Biochemist: The target is a protein containing a putative MazG NTP pyrophosphohydrolase catalytic core domain, and the binder is a nanobody.

Target: MNQIQIGINEIAGARRLAEHCHRQALNAGWWNDPETGEPHELTPERFAQKLCLIHSEVSEAMEGHRKGLMDDKLPHRQMTEVELADAVIRIFDLGGRAGHDIIGAVIEKLAYNAERADHKPENRAAPGGKKY

Starting binder: QVQLVESGGGMVQPGGSLRLSCAASGFTSSNYGLSWVRRAPGKGPEWVSYINPGGSILIYADSVKGRFTISRDNAKNTLYLQMNSLKPEDTALYYCARSELFRPGANAYWGQGTQVTVSS

A model of the two together, with the target as the first chain:
């Protein structure tokens, strides 16, 4: 069985970064009506909208990759790197609004994946195994 | 009745090694994460290490990573902590705990502790 060793400060640091992403979005008014200032409800439709915005960042990363572009705002970084970072920021923001512990879920999923036979390198190469 | 019993503590010189054990009873330990927590003289509890139910995820405090190894034997309901390259700063009362989350403060039950003393 493959084991994953993690430092506790790595977990705490990742959680703090996720909290900062949500805090910044709150402070910038992303969860308030822009005309009235009233807080938005997290309706099923708004949740879906936020998921679509995450998808849009991934699509922009793909466009940057196809064209070999550097980022307009952070020109020392490739556009793919920045758009993926934007997607992560949006994931952490939505997770924070929904009360999700994304970092804890990542760790539990890593444990699940390490313990499944179909994710082991020898099984991924076998017929019927996942290639990606 | 949930019980956790630590053993294996003792006195050792700096650079030495000890192996702690924790015998669990009153629950199916393979369903829970398990942790080591220590309390040094005059200090509050410090979370040392965690191992998830399946044993695939090991979490360590930065101060012990590379020197301590957590492991479990689910068939024996036993948790272990192999402590190598011990330092005087490792002197503490060591407890094992049942943990339901990957968070240091989420321990549900604690043992009585086993003393580790590292001194010249």
């Amino acid at each position: 069985m493959n084991q994953i060793q993690i430092g506790i400060n790595e977990i705490a640091g990742a959680r703090r970064l996720a909290e900062h992403c949500h805090r910044q979005a709150l402070n910038a008014g992303w969860w308030n009506d822009p005309e009235t200032g009233e807080p938005h409800e997290l309706t099923p439709e708004r949740f879906a909208q936020k998921l679509c915005l995450i998808h849009s960042e991934v699509s922009e990363a793909m466009e940057g990759h196809r064209k070999g572009l550097m980022d307009d705002k952070l020109p020392h970084r490739q556009m793919t790197e920045v758009e993926l970072a934007d997607a992560v920021i949006r994931i952490f923001d939505l997770g924070g609004r929904a009360g999700h512990d994304i970092i804890g879920a990542v760790i539990e999923k890593l444990a699940y994946n390490a313990e499944r036979a179909d994710h082991k390198p020898e099984n991924r190469a076998a017929p019927g195994g996942k290639k990606y | 009745q949930v019980q956790l019993v630590e053993s294996g503590g003792g006195m050792v010189q700096p650079g030495g090694s000890l192996r702690l054990s924790c015998a669990a009873s009153g629950f199916t330990s393979s369903n829970y994460g398990l942790s080591w927590v220590r309390r040094a003289p005059g200090k509050g509890p410090e979370w040392v290490s965690y191992i998830n139910p399946g044993g695939s995820i090991l979490i360590y405090a930065d101060s012990v990573k590379g020197r301590f190894t957590i492991s479990r034997d689910n068939a024996k309901n036993t948790l272990y902590l192999q402590m190598n390259s011990l330092k005087p700063e490792d002197t503490a009362l060591y407890y094992c705990a049942r943990s339901e989350l990957f968070r240091p403060g989420a321990n549900a039950y604690w043992g009585q502790g086993t003393q580790v003393t590292v001194s010249s």

Where is the site?

Structural biologist: It spans the target's N-terminal strand and neighbouring helices. Numbering each chain sequentially, the binder's CDR2 pairs with the strand around target Ile4 and Ile6, while CDR3 lies against the helices. All structures and outcomes here are computed predictions, untested by experiment.

Biochemist: Hypothetically, would Ser56His+Ile57Leu make binding worse or better?

Structural biologist: Binder Ser56 hydrogen-bonds to target Glu115 and the Ile4 backbone; binder Ile57 touches target Ile4, Ile107 and Ala111. Predicted binding is better, making this the running best. His56 reaches target Asp118 with a hydrogen bond, Leu57 adds target Ile6, and binder Phe102 packs more widely. Either substitution could be responsible.

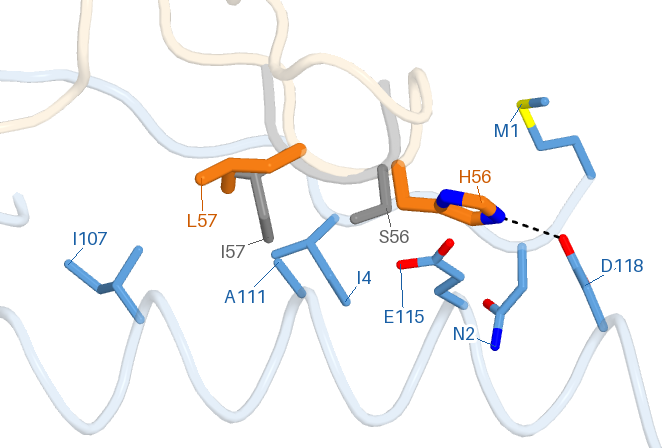
Ser56His+Ile57Leu, with old side chains gray, new ones orange, and target residues including Ile4 and Asp118 blue. The close-ups each come from a single predicted structure, whose polar contacts are dashed; some don't hold up in repeat predictions, and the text doesn't count them.

Biochemist: Does Gly55Glu+Ile59Leu improve affinity?

Structural biologist: Gly55's backbone hydrogen-bonds to target Gln3, and Ile59 rests on target Ile8 and Ile11. No, predicted affinity drops sharply, with no reliable pose. Glycine's flexibility or isoleucine's shape may matter.

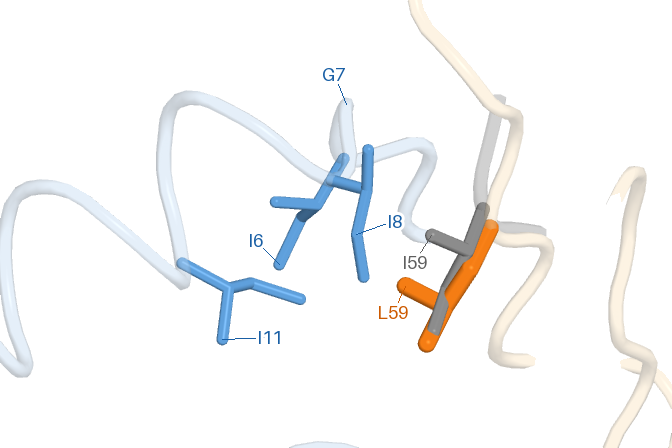
Ile59Leu beside target Ile8 and Ile11.

Biochemist: Is binding worse or better with Gly55Glu+Phe102Leu?

Structural biologist: Gly55 meets target Gln3; Phe102, in CDR3, covers target Ile11, Arg15, Gly104 and Ile107. Predicted binding is far worse, and the placement uncertain. Leucine may underfill that patch, though Glu55 could contribute.

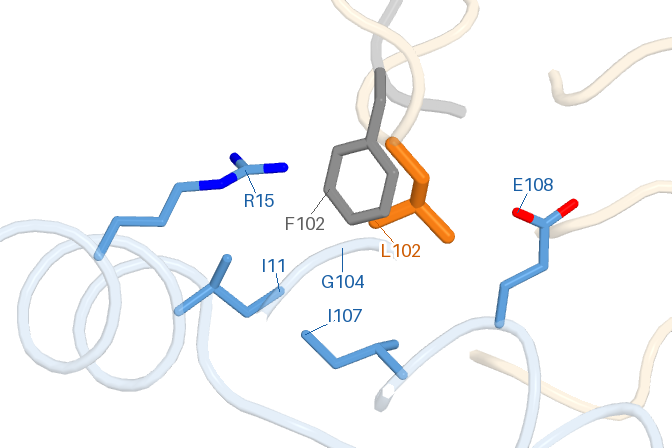
Phe102Leu near target Ile11, Arg15 and Ile107.

Biochemist: Would His56Gln+Leu57Phe weaken or strengthen binding?

Structural biologist: His56 bonds to target Asp118, and Leu57 nestles among target Ile4, Ile6, Ile107 and Ala111. Modelled binding weakens greatly. No convincing complex emerges; perhaps phenylalanine crowds that hydrophobic cluster.

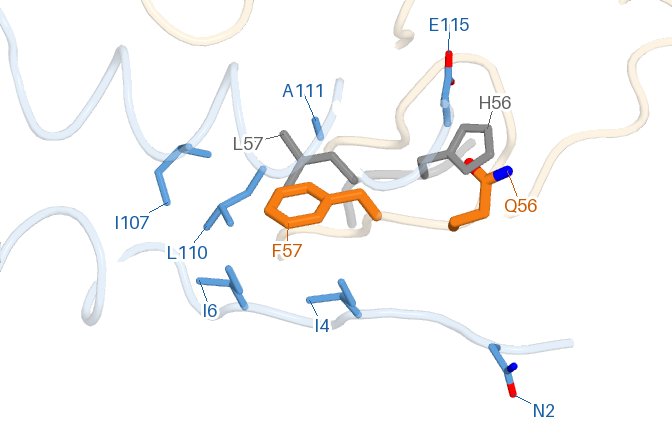
His56Gln+Leu57Phe near target Ile4, Ile107 and Glu115.

Biochemist: Can you tell me whether Gly54Phe+Leu101Glu improves affinity?

Structural biologist: Gly54, in CDR2, grazes target Met1; Leu101, in CDR3, touches target Glu108. No, predicted affinity drops. Phe54 only brushes the target, and Glu101 makes no lasting contact, possibly repelled by that glutamate.

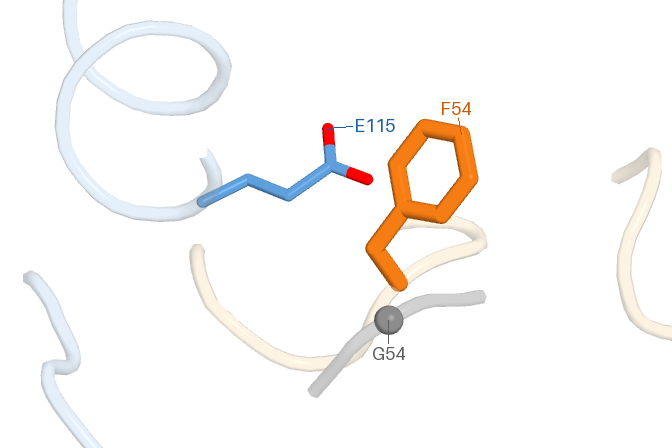
Gly54Phe beside target Glu115.

Biochemist: Is binding worse or better with Gly54Ser+Gly105Asn?

Structural biologist: Gly54 skims target Met1, while Gly105, in CDR3, has no stable partner. Predicted binding is better, and both join the running best. Ser54 settles against target Glu115, whereas Asn105 stays unengaged. That suggests the serine helps, without isolating it.

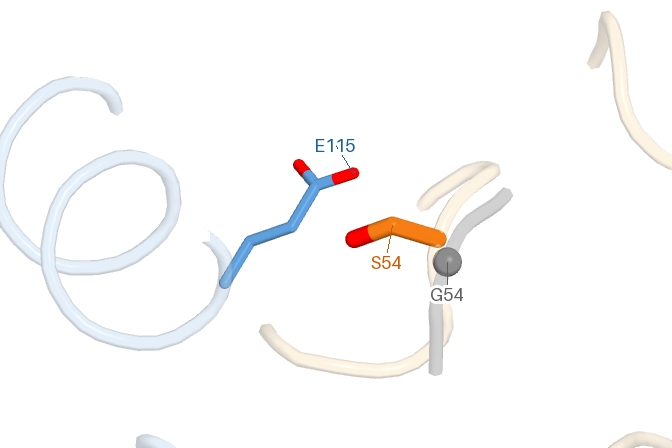
Gly54Ser beside target Glu115.

Biochemist: Would His56Lys+Leu58Ile make binding worse or better?

Structural biologist: His56 bonds to target Asp118. Leu58 lies over target Gln3 and Gln5, pairing its backbone with target Ile4 and Ile6. Far worse, by prediction, with no dependable pose. Lysine might seem suited to the nearby acids, but shape may matter more than charge.

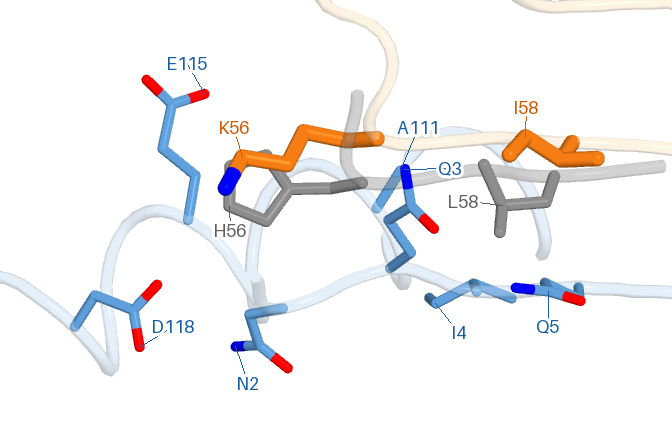
His56Lys+Leu58Ile near target Gln5, Glu115 and Asp118.

Biochemist: Does His56Ser+Leu101Phe raise affinity?

Structural biologist: His56 touches target Met1, Ala114, Glu115 and Asp118; Leu101 now lacks a steady contact. No, computed affinity falls. Ser56 bonds to target Glu115 instead of Asp118, and Phe101 reaches target Ile8 and Ile11. Losing histidine probably outweighs that new packing.

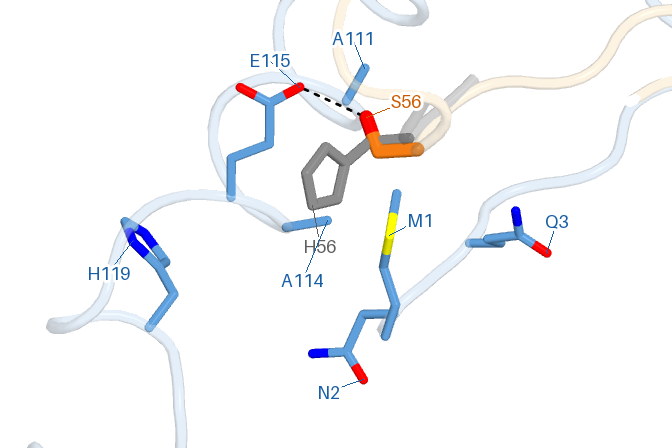
His56Ser near target Ala114 and Glu115.

Biochemist: Is binding worse or better with Gly55Leu+Ile59Trp?

Structural biologist: Gly55 bonds to target Gln3, and Ile59 sits against target Ile8 and Ile11. Predicted binding is much worse, and the pose unresolved. Tryptophan may be too bulky beside the paired strands.

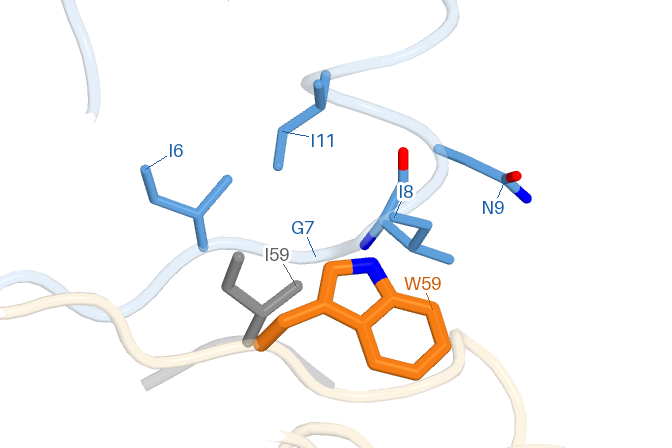
Ile59Trp overlaid on the earlier pose, near target Ile8 and Ile11.

Biochemist: Hypothetically, would Gly55Glu+His56Tyr help or hurt?

Structural biologist: Gly55 and His56 hydrogen-bond to target Gln3 and Asp118, respectively. It hurts predicted binding. Both bonds survive and Tyr56 touches more of the target, so the contacts don't explain the loss. Since Glu55 allows a pose here, its earlier partners, Leu59 and Leu102, probably contribute to those larger losses.

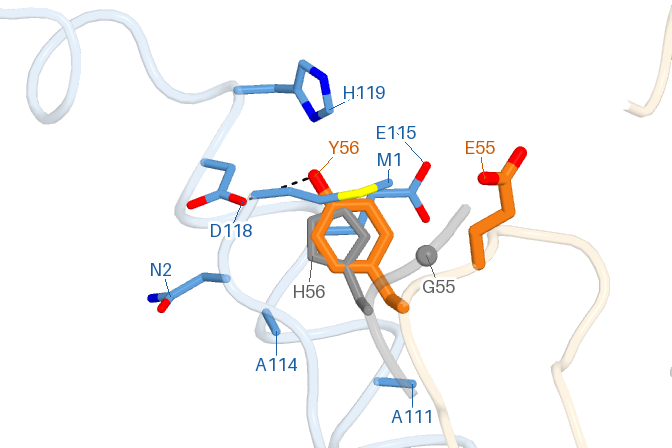
Gly55Glu+His56Tyr near target Met1, Asp118 and His119.

Biochemist: Does Ser99Leu+Leu101Tyr improve affinity?

Structural biologist: Neither old CDR3 residue contacts the target consistently. Yes, predicted affinity improves, and both enter the running best. Tyr101 lies on target Ile8 and Ile11, plausibly burying hydrophobic surface under its ring. Leu99 has no steady partner, so any contribution is probably indirect.

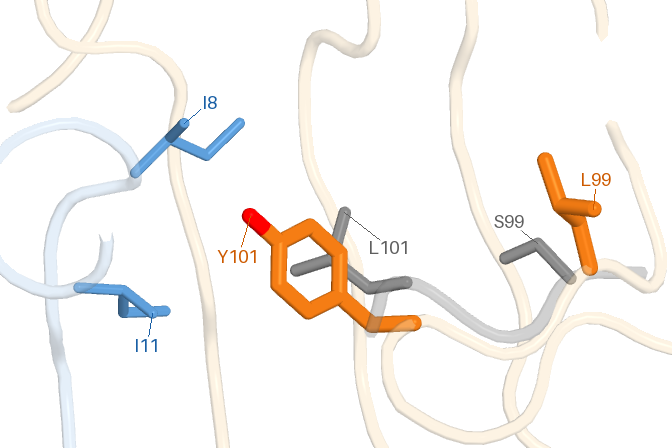
Ser99Leu+Leu101Tyr with target Ile8 and Ile11.

Biochemist: Is binding worse or better with His56Asn+Leu58Val?

Structural biologist: His56 reaches target Asp118, and Leu58 covers target Gln3 and Gln5. Modelled binding is far worse. Val58 keeps the same partners, but Asn56 bonds to target Ala111's backbone and loses Met1, Ala114, Glu115 and Asp118, the likelier cost.

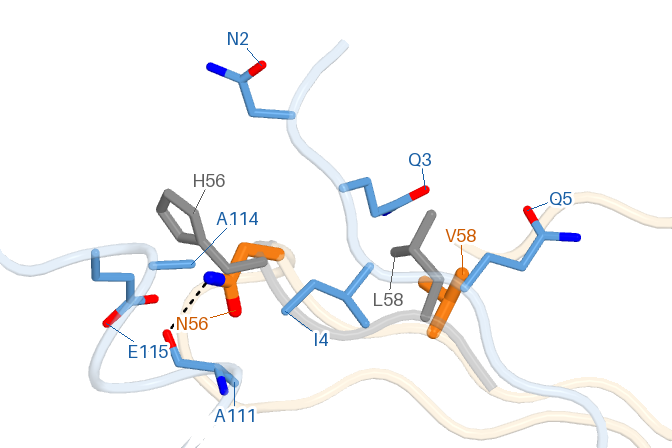
His56Asn+Leu58Val near target Gln3, Gln5 and Ala111.

Biochemist: Would Ser54Gly+Tyr101Ile weaken or strengthen binding?

Structural biologist: Ser54 touches target Glu115; Tyr101 covers target Ile8 and Ile11. Predicted binding weakens greatly. Gly54 merely grazes target Met1, and Ile101 finds no regular partner. Both losses may count, and hydrophobicity alone seems insufficient at binder position 101.

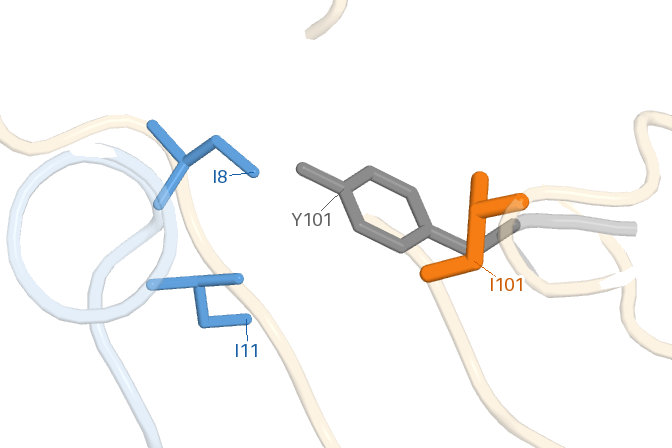
Tyr101Ile with target Ile8 and Ile11.

Biochemist: Can you say whether Leu58Tyr+Phe102Lys improves affinity?

Structural biologist: Leu58 lines the target strand; Phe102 spans target Ile11, Arg15, Gly104, Ile107 and Glu108. No, predicted affinity plunges, without a trustworthy pose. Lysine would bring positive charge near that arginine while removing aromatic packing, one possible cause.

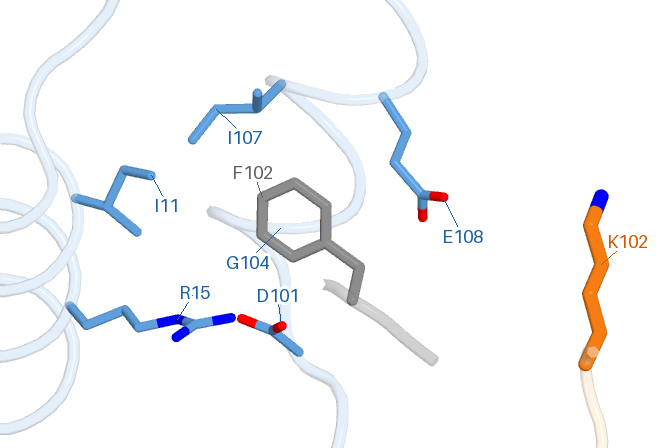
Phe102Lys overlaid on the earlier pose, near target Arg15 and Ile107.

Biochemist: Is binding worse or better with Leu57Phe+Leu58Tyr?

Structural biologist: Leu57 contacts target Ile4, Ile107 and Ala111; Leu58 contacts target Gln3 and Gln5. Expected binding is far worse, with no clear placement. The larger rings may obstruct strand pairing.

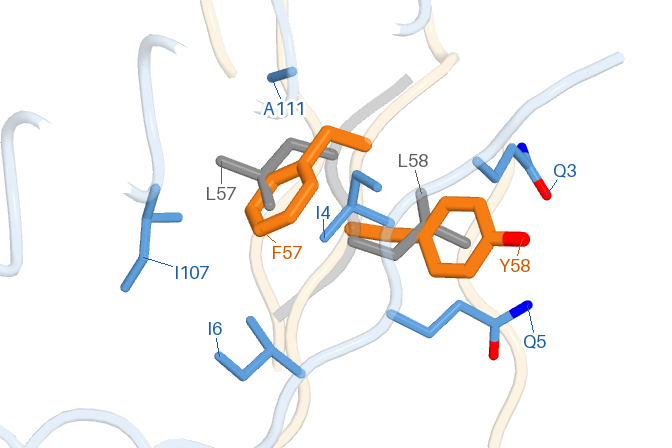
Leu57Phe+Leu58Tyr overlaid on the earlier pose, near target Ile4, Gln5 and Ile107.

Biochemist: Would Leu58Tyr+Ile59Glu help or hurt?

Structural biologist: Leu58 pairs with the target strand, and Ile59 meets target Ile8 and Ile11. Predicted binding suffers badly, leaving the pose uncertain. Burying a carboxylate against isoleucines is probably costly, though Tyr58 may also hurt.

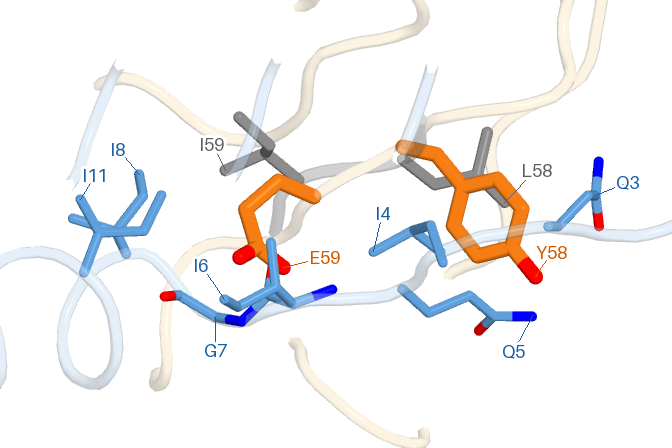
Leu58Tyr+Ile59Glu overlaid on the earlier pose, near target Gln5, Ile8 and Ile11.

Biochemist: Does Leu57Met+Ile59Met improve affinity?

Structural biologist: Leu57 rests on target Ile4, Ile107 and Ala111, and Ile59 on target Ile8 and Ile11. No, computed affinity falls steeply, with no credible pose. Methionine is hydrophobic but flexible, so branched shapes may fit better.

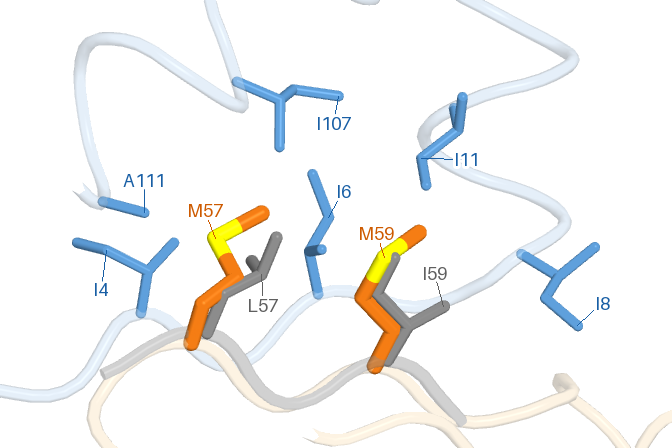
Leu57Met+Ile59Met overlaid on the earlier pose, near target Ile4, Ile8 and Ile107.

Biochemist: Is binding worse or better with His56Ser+Leu57Ile?

Structural biologist: His56 holds target Asp118, while Leu57 fills the cluster around target Ile107. Predicted binding is far worse, and no reliable pose forms. This reversal supports the pair's importance, though the starting binder docks with these same residues, so contacts don't fully explain the severity.

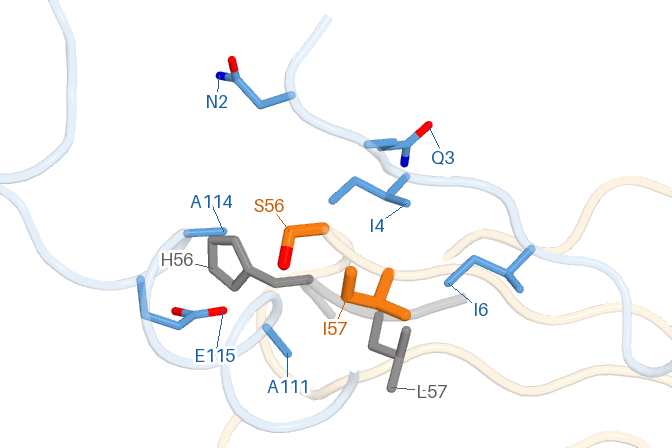
His56Ser+Leu57Ile near target Ile4, Ala111 and Glu115.

Biochemist: Which variant is best overall?

Structural biologist: The one carrying Gly54Ser+Ser56His+Ile57Leu+Ser99Leu+Leu101Tyr+Gly105Asn. It is predicted to bind far better than the start, with a confidently modelled interface.

Its sequence: QVQLVESGGGMVQPGGSLRLSCAASGFTSSNYGLSWVRRAPGKGPEWVSYINPSGHLLIYADSVKGRFTISRDNAKNTLYLQMNSLKPEDTALYYCARLEYFRPNANAYWGQGTQVTVSS

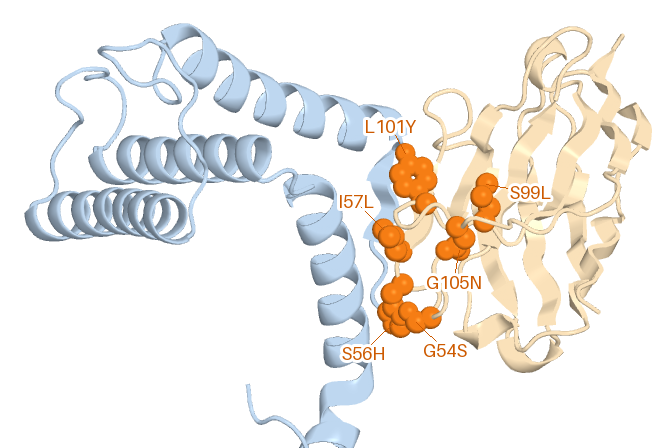
The final complex, with the target pale blue, the binder pale orange and substituted side chains as orange spheres.

Biochemist: What does this target want from a binder?

Structural biologist: The predictions favor backbone pairing of binder His56, Leu58 and Tyr60 along target Ile4 to Ile8. Around that strand, they favor a small polar Ser54 against target Glu115, glycine at binder position 55, His56 reaching target Asp118, and a salt bridge from binder Lys65 to target Glu10.

For the hydrophobic surface, they favor branched Leu57 and Ile59 plus aromatic rings in CDR3: Tyr101 over target Ile8 and Ile11, and Phe102 by target Ile11, Arg15 and Ile107. They disfavor replacing His56, adding bulk at binder positions 57 to 59, and placing charge at 59, 101 or 102. Because the substitutions come in pairs, each single-position preference remains an inference.